User: Which surface of the target does this nanobody cover? The target is a Hedgehog/Intein (Hint) domain-containing protein from Rhodobacterales.

Target: MTPPADHRRHDSALDKAPWLDDASLPVGTTLLTLDGALPVEHLVPGDRVITRDGAYRLRAALRHTVPQGLRMVRVSRNALGGKPDTDITLPARQRVLIRDWRARAIYNTPQACVPVERLIDGEYVRWTVDTPAYVISLHFDRPVILYAAGLELQSTARLAPPVSGAP

Starting nanobody: QVQLVESGGGLVQPGGSLRLSCAASRSISSFFYMGWYRQAPGKERESVASHLRDGNTFYADSVKGRFTISRDNAKNTVYLQMNSLKPEDTAVYYCTTYDQSTNRFSWGQGTQVTVSS

In silico complex, binder last:
């Protein structure tokens, strides 16, 4: 018996990967660090990443294979109030801090932190299956807000798999 | 240039209800955002309710639980159901959407809601 020919969005295993709730960035995404702007795949533990609240040391950078059929969100240059500086692809659950017209008109606040999938308009913020083979999840000792192409991305609490004999 | 026309305003006693309608000159199924604003005399225009294309809705704290925004794509119309009306709800109510290509709101002409005994 063949499984239903439904779309991959109905595959709960794709929706349950723990890195979906982390700051997980496609290979090639540039982050701001004290050593300059670096591609996310070049970051190593101990690198001092520039965040909204100062520079913090990266505790872990973990590579994850993106399953075929997983949709991500493509954000066009300038789509979110002059941000990002270039097109960027993000996991759908990535929370983004916005300060453009949406914040006051929709959320009744000067700024709002929302999953990027909430911002999909079909033109400037849109679903894509043109996704990288890998993403890099970034882990810190505290929640931080990172800068990627000028866009403010909220991390979650540190989430690293246990390592035998490690703290 | 979408045209938006509000109707359904009027005079109502405190505790009463009204339903505002907003007819659009284009299909509303394509709009990311449709919203209701209001402006009372001497006050700035404020967002009251929002309805996103994905079905999510948002409300100002002052109306939460009393007002409901909805879309009827077949009728090309956005509604604001206003229950338990208070004198503080007295204002001109405006239907709006946002055109991201021009970075501008489009506004209706407004409909007056007056809540008094």
């Amino acid at each position: 018996m063949t499984p239903p020919a439904d779309h991959r969005r109905h595959d709960s295993a794709l929706d349950k990967a723990p890195w979906l709730d982390d700051a997980s960035l496609p290979v090639g995404t540039t982050l701001l660090t004290l050593d300059g702007a670096l591609p996310v795949e070049h970051l190593v533990p101990g690198d001092r990443v520039i965040t909204r609240d100062g520079a913090y040391r990266l505790r872990a950078a973990l590579r994850h294979t993106v399953p075929q059929g997983l949709r991500m969100v493509r954000v066009s240059r300038n789509a979110l109030g002059g941000k990002p500086d270039t097109d960027i692809t993000l996991p759908a659950r990535q929370r983004v801090l916005i300060r453009d017209w949406r914040a006051r008109a929709i959320y009744n606040t000067p700024q709002a932190c929302v999953p990027v999938e909430r911002l999909i308009d079909g033109e400037y913020v849109r679903w894509t299956v043109d996704t990288p083979a890998y993403v890099i999840s970034l882990h810190f000792d505290r929640p931080v807000i990172l800068y990627a192409a000028g866009l403010e991305l909220q991390s979650t609490a540190r989430l690293a798999p246990p390592v035998s004999g490690a703290p | 240039q979408v045209q938006l026309v509000e109707s359904g305003g009027g005079l109502v006693q405190p505790g009463g209800s009204l339903r505002l309608s907003c007819a659009a000159s284009r299909s509303i199924s394509s709009f990311f955002y449709m919203g209701w604003y209001r402006q009372a005399p001497g006050k700035e225009r404020e967002s009251v309710a929002s309805h996103l294309r994905d079905g999510n809705t948002f409300y100002a704290d002052s109306v939460k639980g009393r007002f409901t925004i909805s879309r009827d794509n077949a009728k090309n119309t956005v509604y604001l159901q206003m229950n338990s009306l208070k004198p503080e709800d007295t204002a001109v109510y405006y239907c709006t959407t946002y055109d991201q290509s021009t970075n501008r709101f489009s506004w209706g002409q407004g409909t007056q809601v007056t809540v008094s005994s």

Advisor: It covers a patch of helices and loops where the target's hydrophobic Trp101, Ala105, Ile106, Tyr107 and Leu119 lie beside its charged Arg102 and Asp121. Every structure and binding outcome here is computed, with nothing measured. Numbering is sequential along each chain rather than by an antibody scheme, and each mutant is made from the parent, the best nanobody so far.

User: Is the p.Phe105Tyr mutant predicted to hold onto the target as well as before?

Advisor: No, it is predicted to hold on less well. Phe105 in CDR3 rests against the target's Trp101 and Ala105, and tyrosine leaves the binder without a reliable placement. A hydroxyl may be unwelcome on this nonpolar spot.

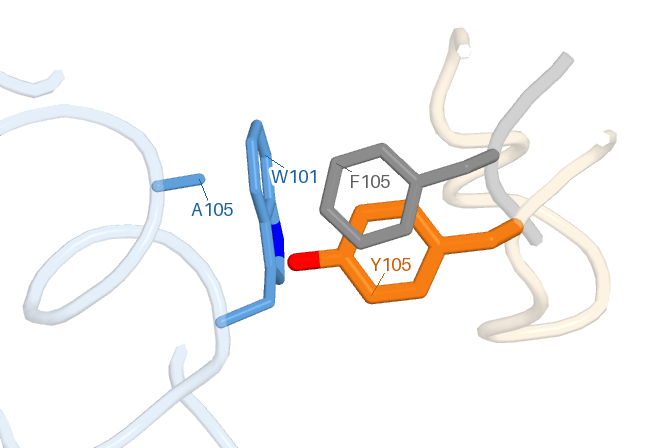
The p.Phe105Tyr mutation, with the old side chain gray, the new one orange, and target Trp101 and Ala105 blue. These views use one predicted model apiece and draw its polar contacts as dashes; the text goes by what most predictions agree on, which may be fewer bonds.

User: I need a binder at least as good as the parent. Does p.Asn56Leu clear that bar?

Advisor: No, it is predicted to fall short. Either side chain at this CDR2 position only grazes target Arg118. Framework Ser47 loses its backbone hydrogen bond to target Asn108, but the local contacts do not explain why.

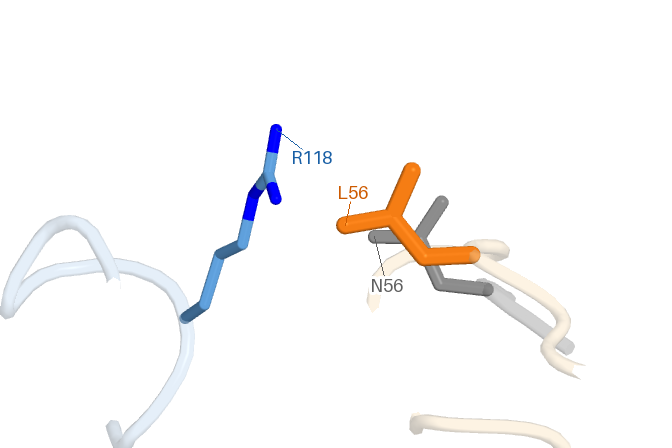
The p.Asn56Leu mutation beside target Arg118.

User: Would p.Phe32Tyr disrupt modelled binding?

Advisor: No, it enhances modelled binding and becomes the parent. This CDR1 ring still lies against the target's Trp101, Leu119, Ile120 and Asp121. It leaves target Ile106, which binder Ser50 now touches, and gains a hydrogen bond to the backbone of target Arg118. The added hydroxyl probably suits this site because it finds a partner.

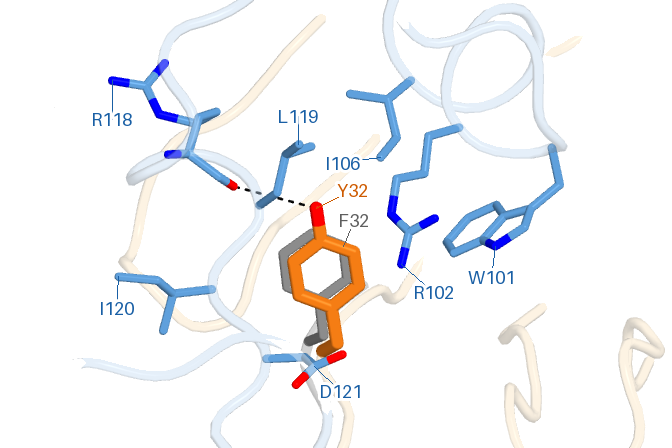
The p.Phe32Tyr mutation among target Trp101, Ile106, Arg118, Leu119, Ile120 and Asp121.

User: Say whether p.Ser50Gly hurts or helps predicted binding.

Advisor: It is predicted to hurt badly. Ser50 in CDR2 hydrogen-bonds to the target's Ala105 backbone and touches its Ile106. Glycine has no side chain for either job, which may be why no dependable complex emerges.

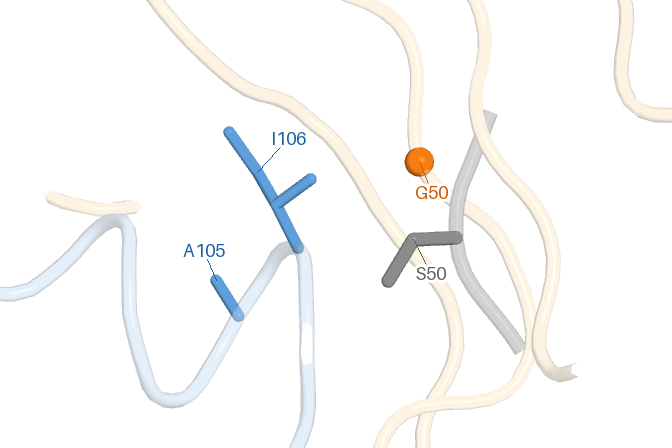
The p.Ser50Gly mutation beside target Ala105 and Ile106.

User: If p.Tyr32Val, p.Tyr98Gly and p.Gln100Asn were made together, would predicted binding suffer?

Advisor: No, it is expected to improve, and this mutant becomes the parent. Val32 gives up most of the ring's contacts and sits against the target's Asp121 and Tyr124. In CDR3, Gly98 loses the packing against target Trp101. Asn100 keeps glutamine's hydrogen bond to target Arg102 and its contact with target Tyr124, while trading a bond to the target's Asp121 for bonds to its Trp101 and Ala79 backbone.

Elsewhere, binder Leu52 reaches target Leu119 and binder Arg53 forms a salt bridge with target Glu123, while the binder's Tyr33, Ser47 and Ser50 lose some packing. Smaller side chains may let the loops settle differently, but no single mutation can take the credit.

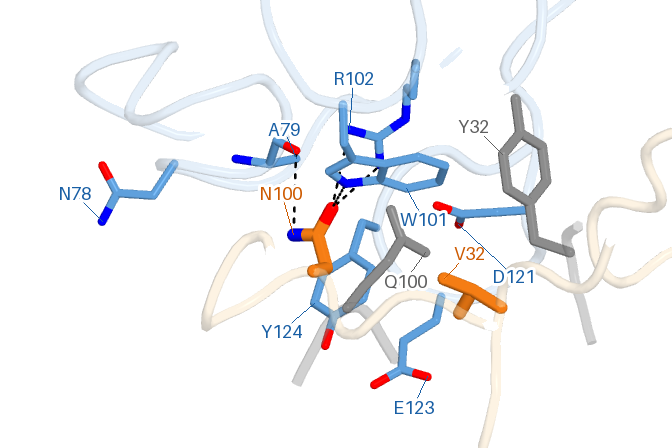
The p.Tyr32Val and p.Gln100Asn mutations near target Ala79, Trp101, Arg102, Asp121 and Tyr124.

User: Does p.Asn100Arg hurt or help in the predictions?

Advisor: It hurts predicted binding greatly, leaving no convincing arrangement on the target. Arginine is probably too long to reproduce asparagine's hydrogen bonds, and it would bring positive charge close to target Arg102.

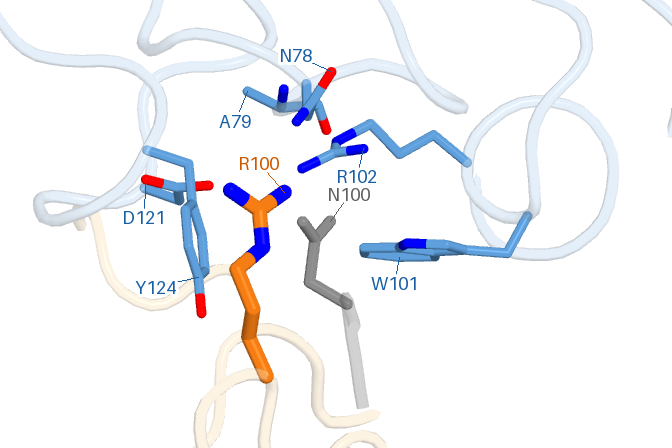
The p.Asn100Arg mutant laid onto the parent's pose, near target Ala79, Trp101, Arg102 and Tyr124.

User: Is p.Phe58Tyr expected to hold on as well as the parent?

Advisor: No, its predicted hold is far weaker. Phe58 in CDR2 lies across the target's Ile106, Tyr107 and Arg118. Tyrosine gains a hydrogen bond to the backbone of target Arg118 but loses target Tyr107, suggesting that the bond cannot make up for the aromatic packing.

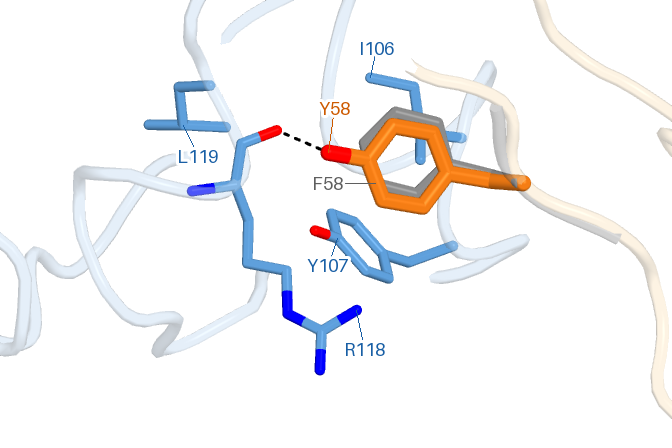
The p.Phe58Tyr mutation beside target Ile106, Tyr107 and Arg118.

User: Does p.Leu52Arg at least match the parent?

Advisor: No, it is predicted to fall far short. Leu52 in CDR2 nestles against the target's Ile106 and Leu119, and the mutant cannot be placed with confidence. Burying a charge between those hydrophobic side chains is likely costly.

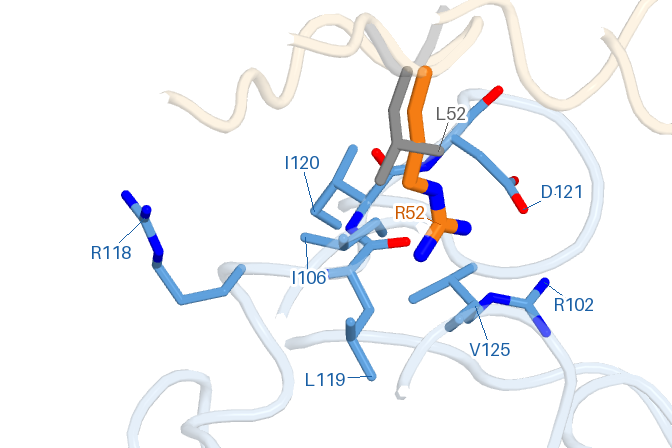
The p.Leu52Arg mutant laid onto the parent's pose, near target Ile106 and Leu119.

User: Would p.Ser50Asn disrupt modelled binding?

Advisor: Yes, modelled binding is severely disrupted, and the binder's position becomes uncertain. Asparagine can form hydrogen bonds, but it may be too bulky to reach the target's Ala105 backbone as serine does.

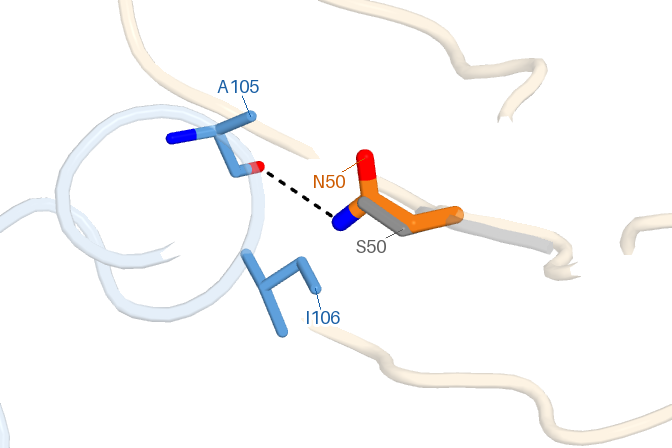
The p.Ser50Asn mutation beside target Ala105 and Ile106.

User: Does combining p.Ser50Thr, p.Asn56Tyr and p.Phe58Val reduce predicted binding?

Advisor: Yes, predicted binding drops sharply, with no trustworthy complex. In the parent, Ser50 and Asn56 bond to the target's backbone at Ala105 and Ile120, respectively, while Phe58 covers the target's Ile106, Tyr107 and Arg118. All these CDR2 positions change together, so the blame cannot be divided.

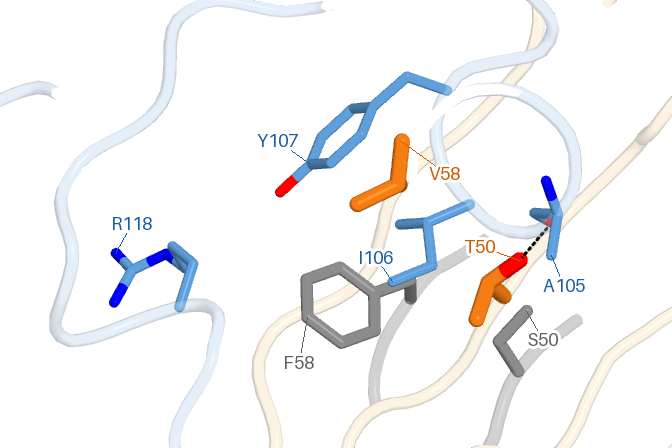
The p.Phe58Val and p.Ser50Thr mutations near target Ala105, Ile106, Tyr107 and Arg118.

User: If p.Phe58Lys were made, would computed binding suffer?

Advisor: Yes, it is expected to suffer heavily, and no clear binding mode remains. Flexible lysine is probably a poor substitute for a flat ring against the target's Ile106 and Tyr107, and target Arg118 may repel it.

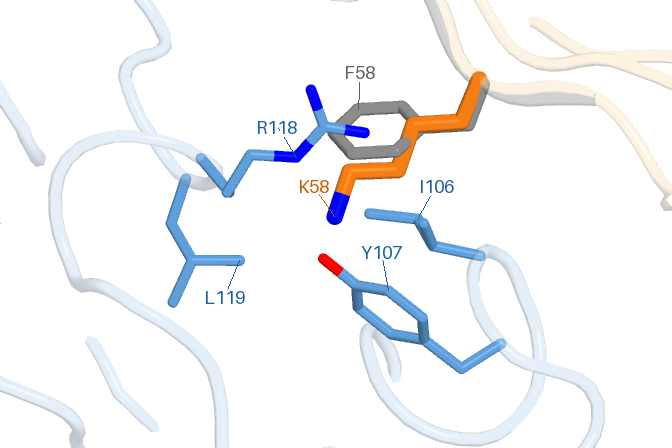
The p.Phe58Lys mutant laid onto the parent's pose, near target Ile106, Tyr107 and Arg118.

User: Say whether p.Arg53Phe is expected to hurt or help.

Advisor: It hurts predicted binding by a wide margin. Arg53 in CDR2 pairs with target Glu123, and phenylalanine cannot form that salt bridge. Facing an acidic loop with a nonpolar ring may explain why the mutant has no reliable placement.

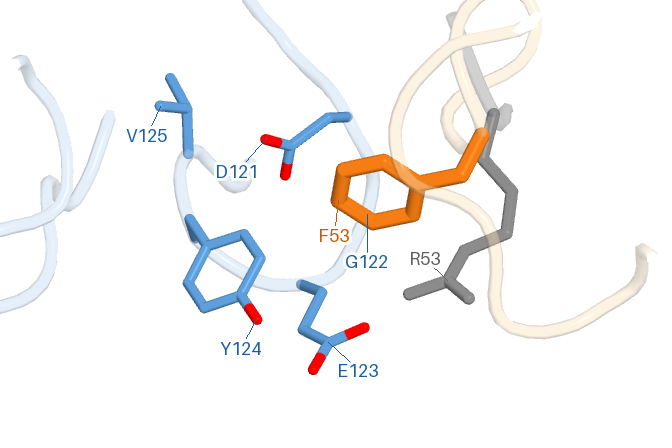
The p.Arg53Phe mutant laid onto the parent's pose, near target Asp121, Gly122 and Glu123.

User: With p.Val32Lys, p.Arg53Lys and p.Phe105Asn, does the modelled binder hold on as well as before?

Advisor: No, it is predicted to hold on far less well, with no credible fit. The mutations replace the binder's Val32 against target Asp121 and Tyr124, its Arg53 opposite target Glu123, and its Phe105 against target Trp101. Lysine preserves the charge at position 53, but this combination cannot show whether it would serve there alone.

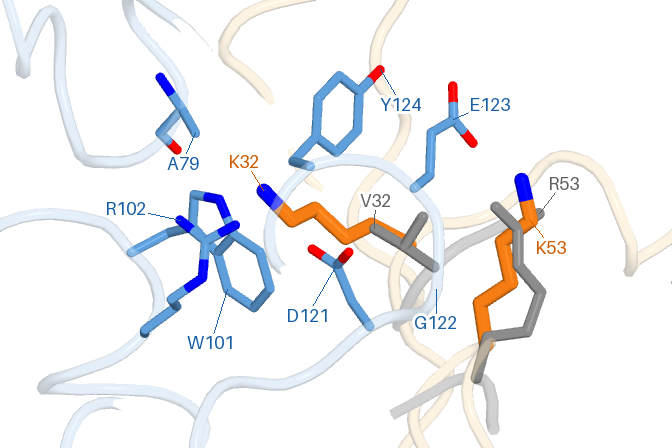
The p.Val32Lys and p.Arg53Lys mutations laid onto the parent's pose, near target Asp121, Glu123 and Tyr124.

User: Does p.Tyr33Thr clear the bar the parent sets?

Advisor: No, its predicted binding falls far below it. Tyr33 in CDR1 leans on the target's Trp101 and Ala105, whereas threonine reaches only the tryptophan. The binder shifts, its Ser50 losing the bond to target Ala105 and its Leu52 leaving target Ile106. The large ring may therefore help seat CDR2 as well.

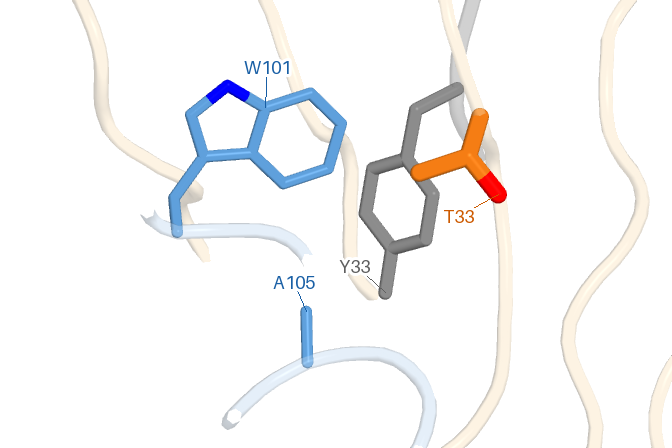
The p.Tyr33Thr mutation beside target Trp101 and Ala105.

User: Would p.Phe58Ile disrupt predicted binding?

Advisor: Yes, the predicted disruption is large. Isoleucine keeps the target's Ile106 and Tyr107 but loses its Arg118. Binder Ser50 trades its bond to target Ala105 for packing against target Ile106, which binder Leu52 leaves, and binder Asn56 gains a bond to the target's Glu117 backbone. Hydrophobicity alone seems insufficient here, and phenylalanine's shape probably matters.

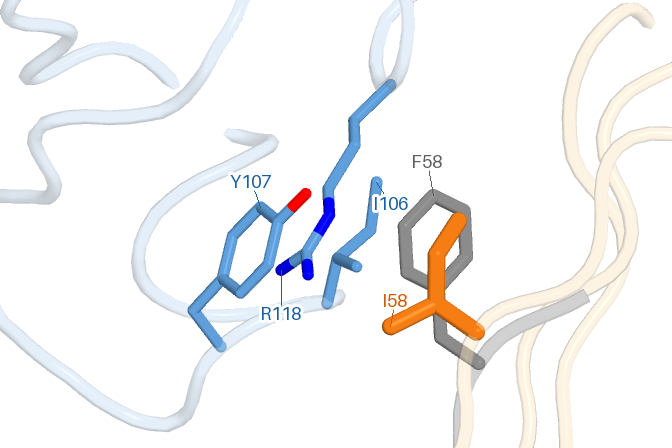
The p.Phe58Ile mutation beside target Ile106, Tyr107 and Arg118.

User: Does p.Asp54Gly reduce computed binding?

Advisor: No, it increases computed binding and becomes the parent. Asp54 in CDR2 presses on target Gly122, while glycine only skims the target's Ile120, Asp121 and Gly122. Binder Tyr33 gains a hydrogen bond to the target's Ala105 backbone, and both it and binder Ser50 regain target Ile106, although binder Asn100 loses its bond to target Ala79. Removing the side chain may relieve crowding or let the loop turn more easily.

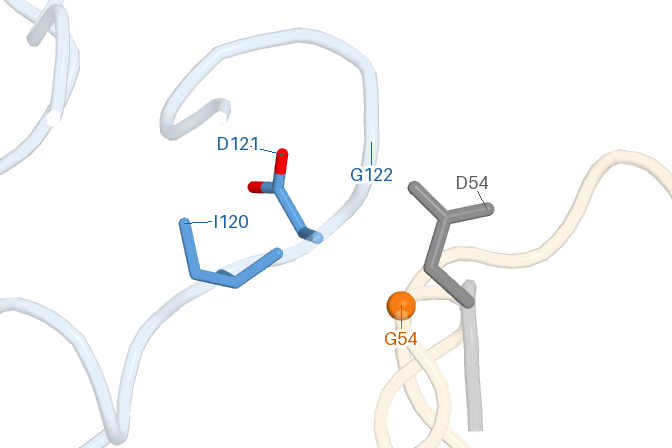
The p.Asp54Gly mutation beside target Ile120, Asp121 and Gly122.

User: If p.Gly54Asn were made, would predicted binding suffer?

Advisor: Yes, it is predicted to suffer greatly, despite new contacts. Asn54 bonds to the target's backbone at Ile120 and Asp121 and lies against its Asp121 and Gly122. The binder's Tyr37 and Ser47 also gain contacts with target Ala105, and its Leu52 with target Trp101. However, binder Tyr33 and Ser50 lose what they gained with glycine. Since neutral asparagine and charged aspartate both trail glycine, a side chain here may draw the binder out of its preferred seating.

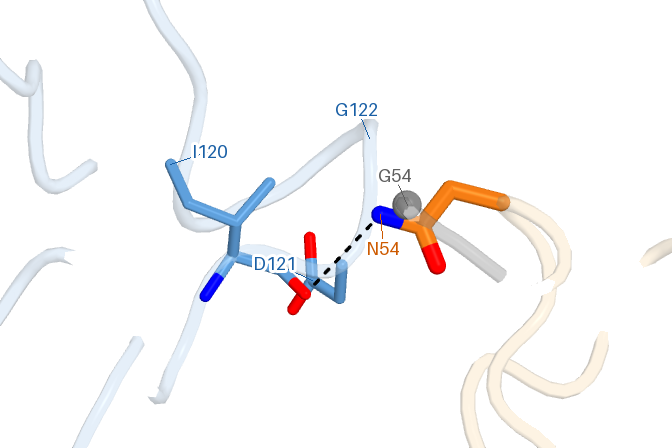
The p.Gly54Asn mutation beside target Ile120, Asp121 and Gly122.

User: Which design comes out best overall?

Advisor: The one carrying p.Phe32Val, p.Asp54Gly, p.Tyr98Gly and p.Gln100Asn. It is predicted to bind far better than the starting nanobody, and its interface is modelled with confidence.

Final nanobody: QVQLVESGGGLVQPGGSLRLSCAASRSISSFVYMGWYRQAPGKERESVASHLRGGNTFYADSVKGRFTISRDNAKNTVYLQMNSLKPEDTAVYYCTTGDNSTNRFSWGQGTQVTVSS

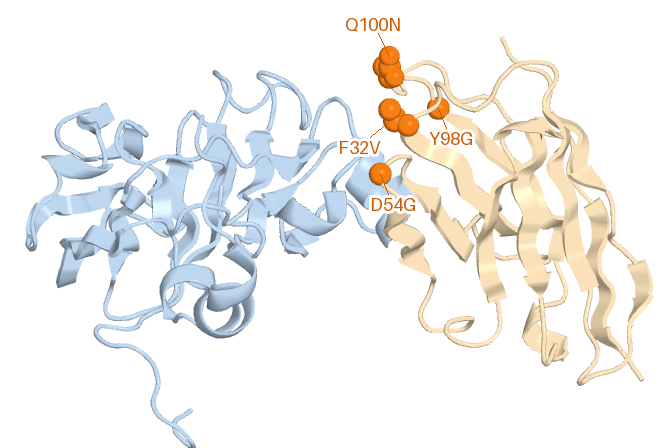
The whole final complex, with the target pale blue, the binder pale orange, and side chains that differ from the start as orange spheres.

User: What does this target want from a binder?

Advisor: The predictions favor well-fitted hydrophobic side chains at the centre: binder Tyr33 and Phe105 over the target's Trp101 and Ala105, binder Leu52 against the target's Ile106 and Leu119, and binder Phe58 across the target's Ile106, Tyr107 and Arg118. Alongside these, they favor small polar groups that meet the target's backbone, notably binder Ser50 at target Ala105 and binder Asn56 near target Arg118, plus the positive charge of binder Arg53 opposite target Glu123.

They also favor glycine at binder position 54, and the binder's compact Val32, Gly98 and Asn100 as a set. They disfavor positive charge at binder positions 52, 58 and 100, added hydroxyls on the rings at 58 and 105, replacing the rings at 33 and 58 with smaller groups, and resizing the serine at 50. An extra hydrogen bond is no guarantee of better predicted binding, so it should be weighed against the contacts it displaces.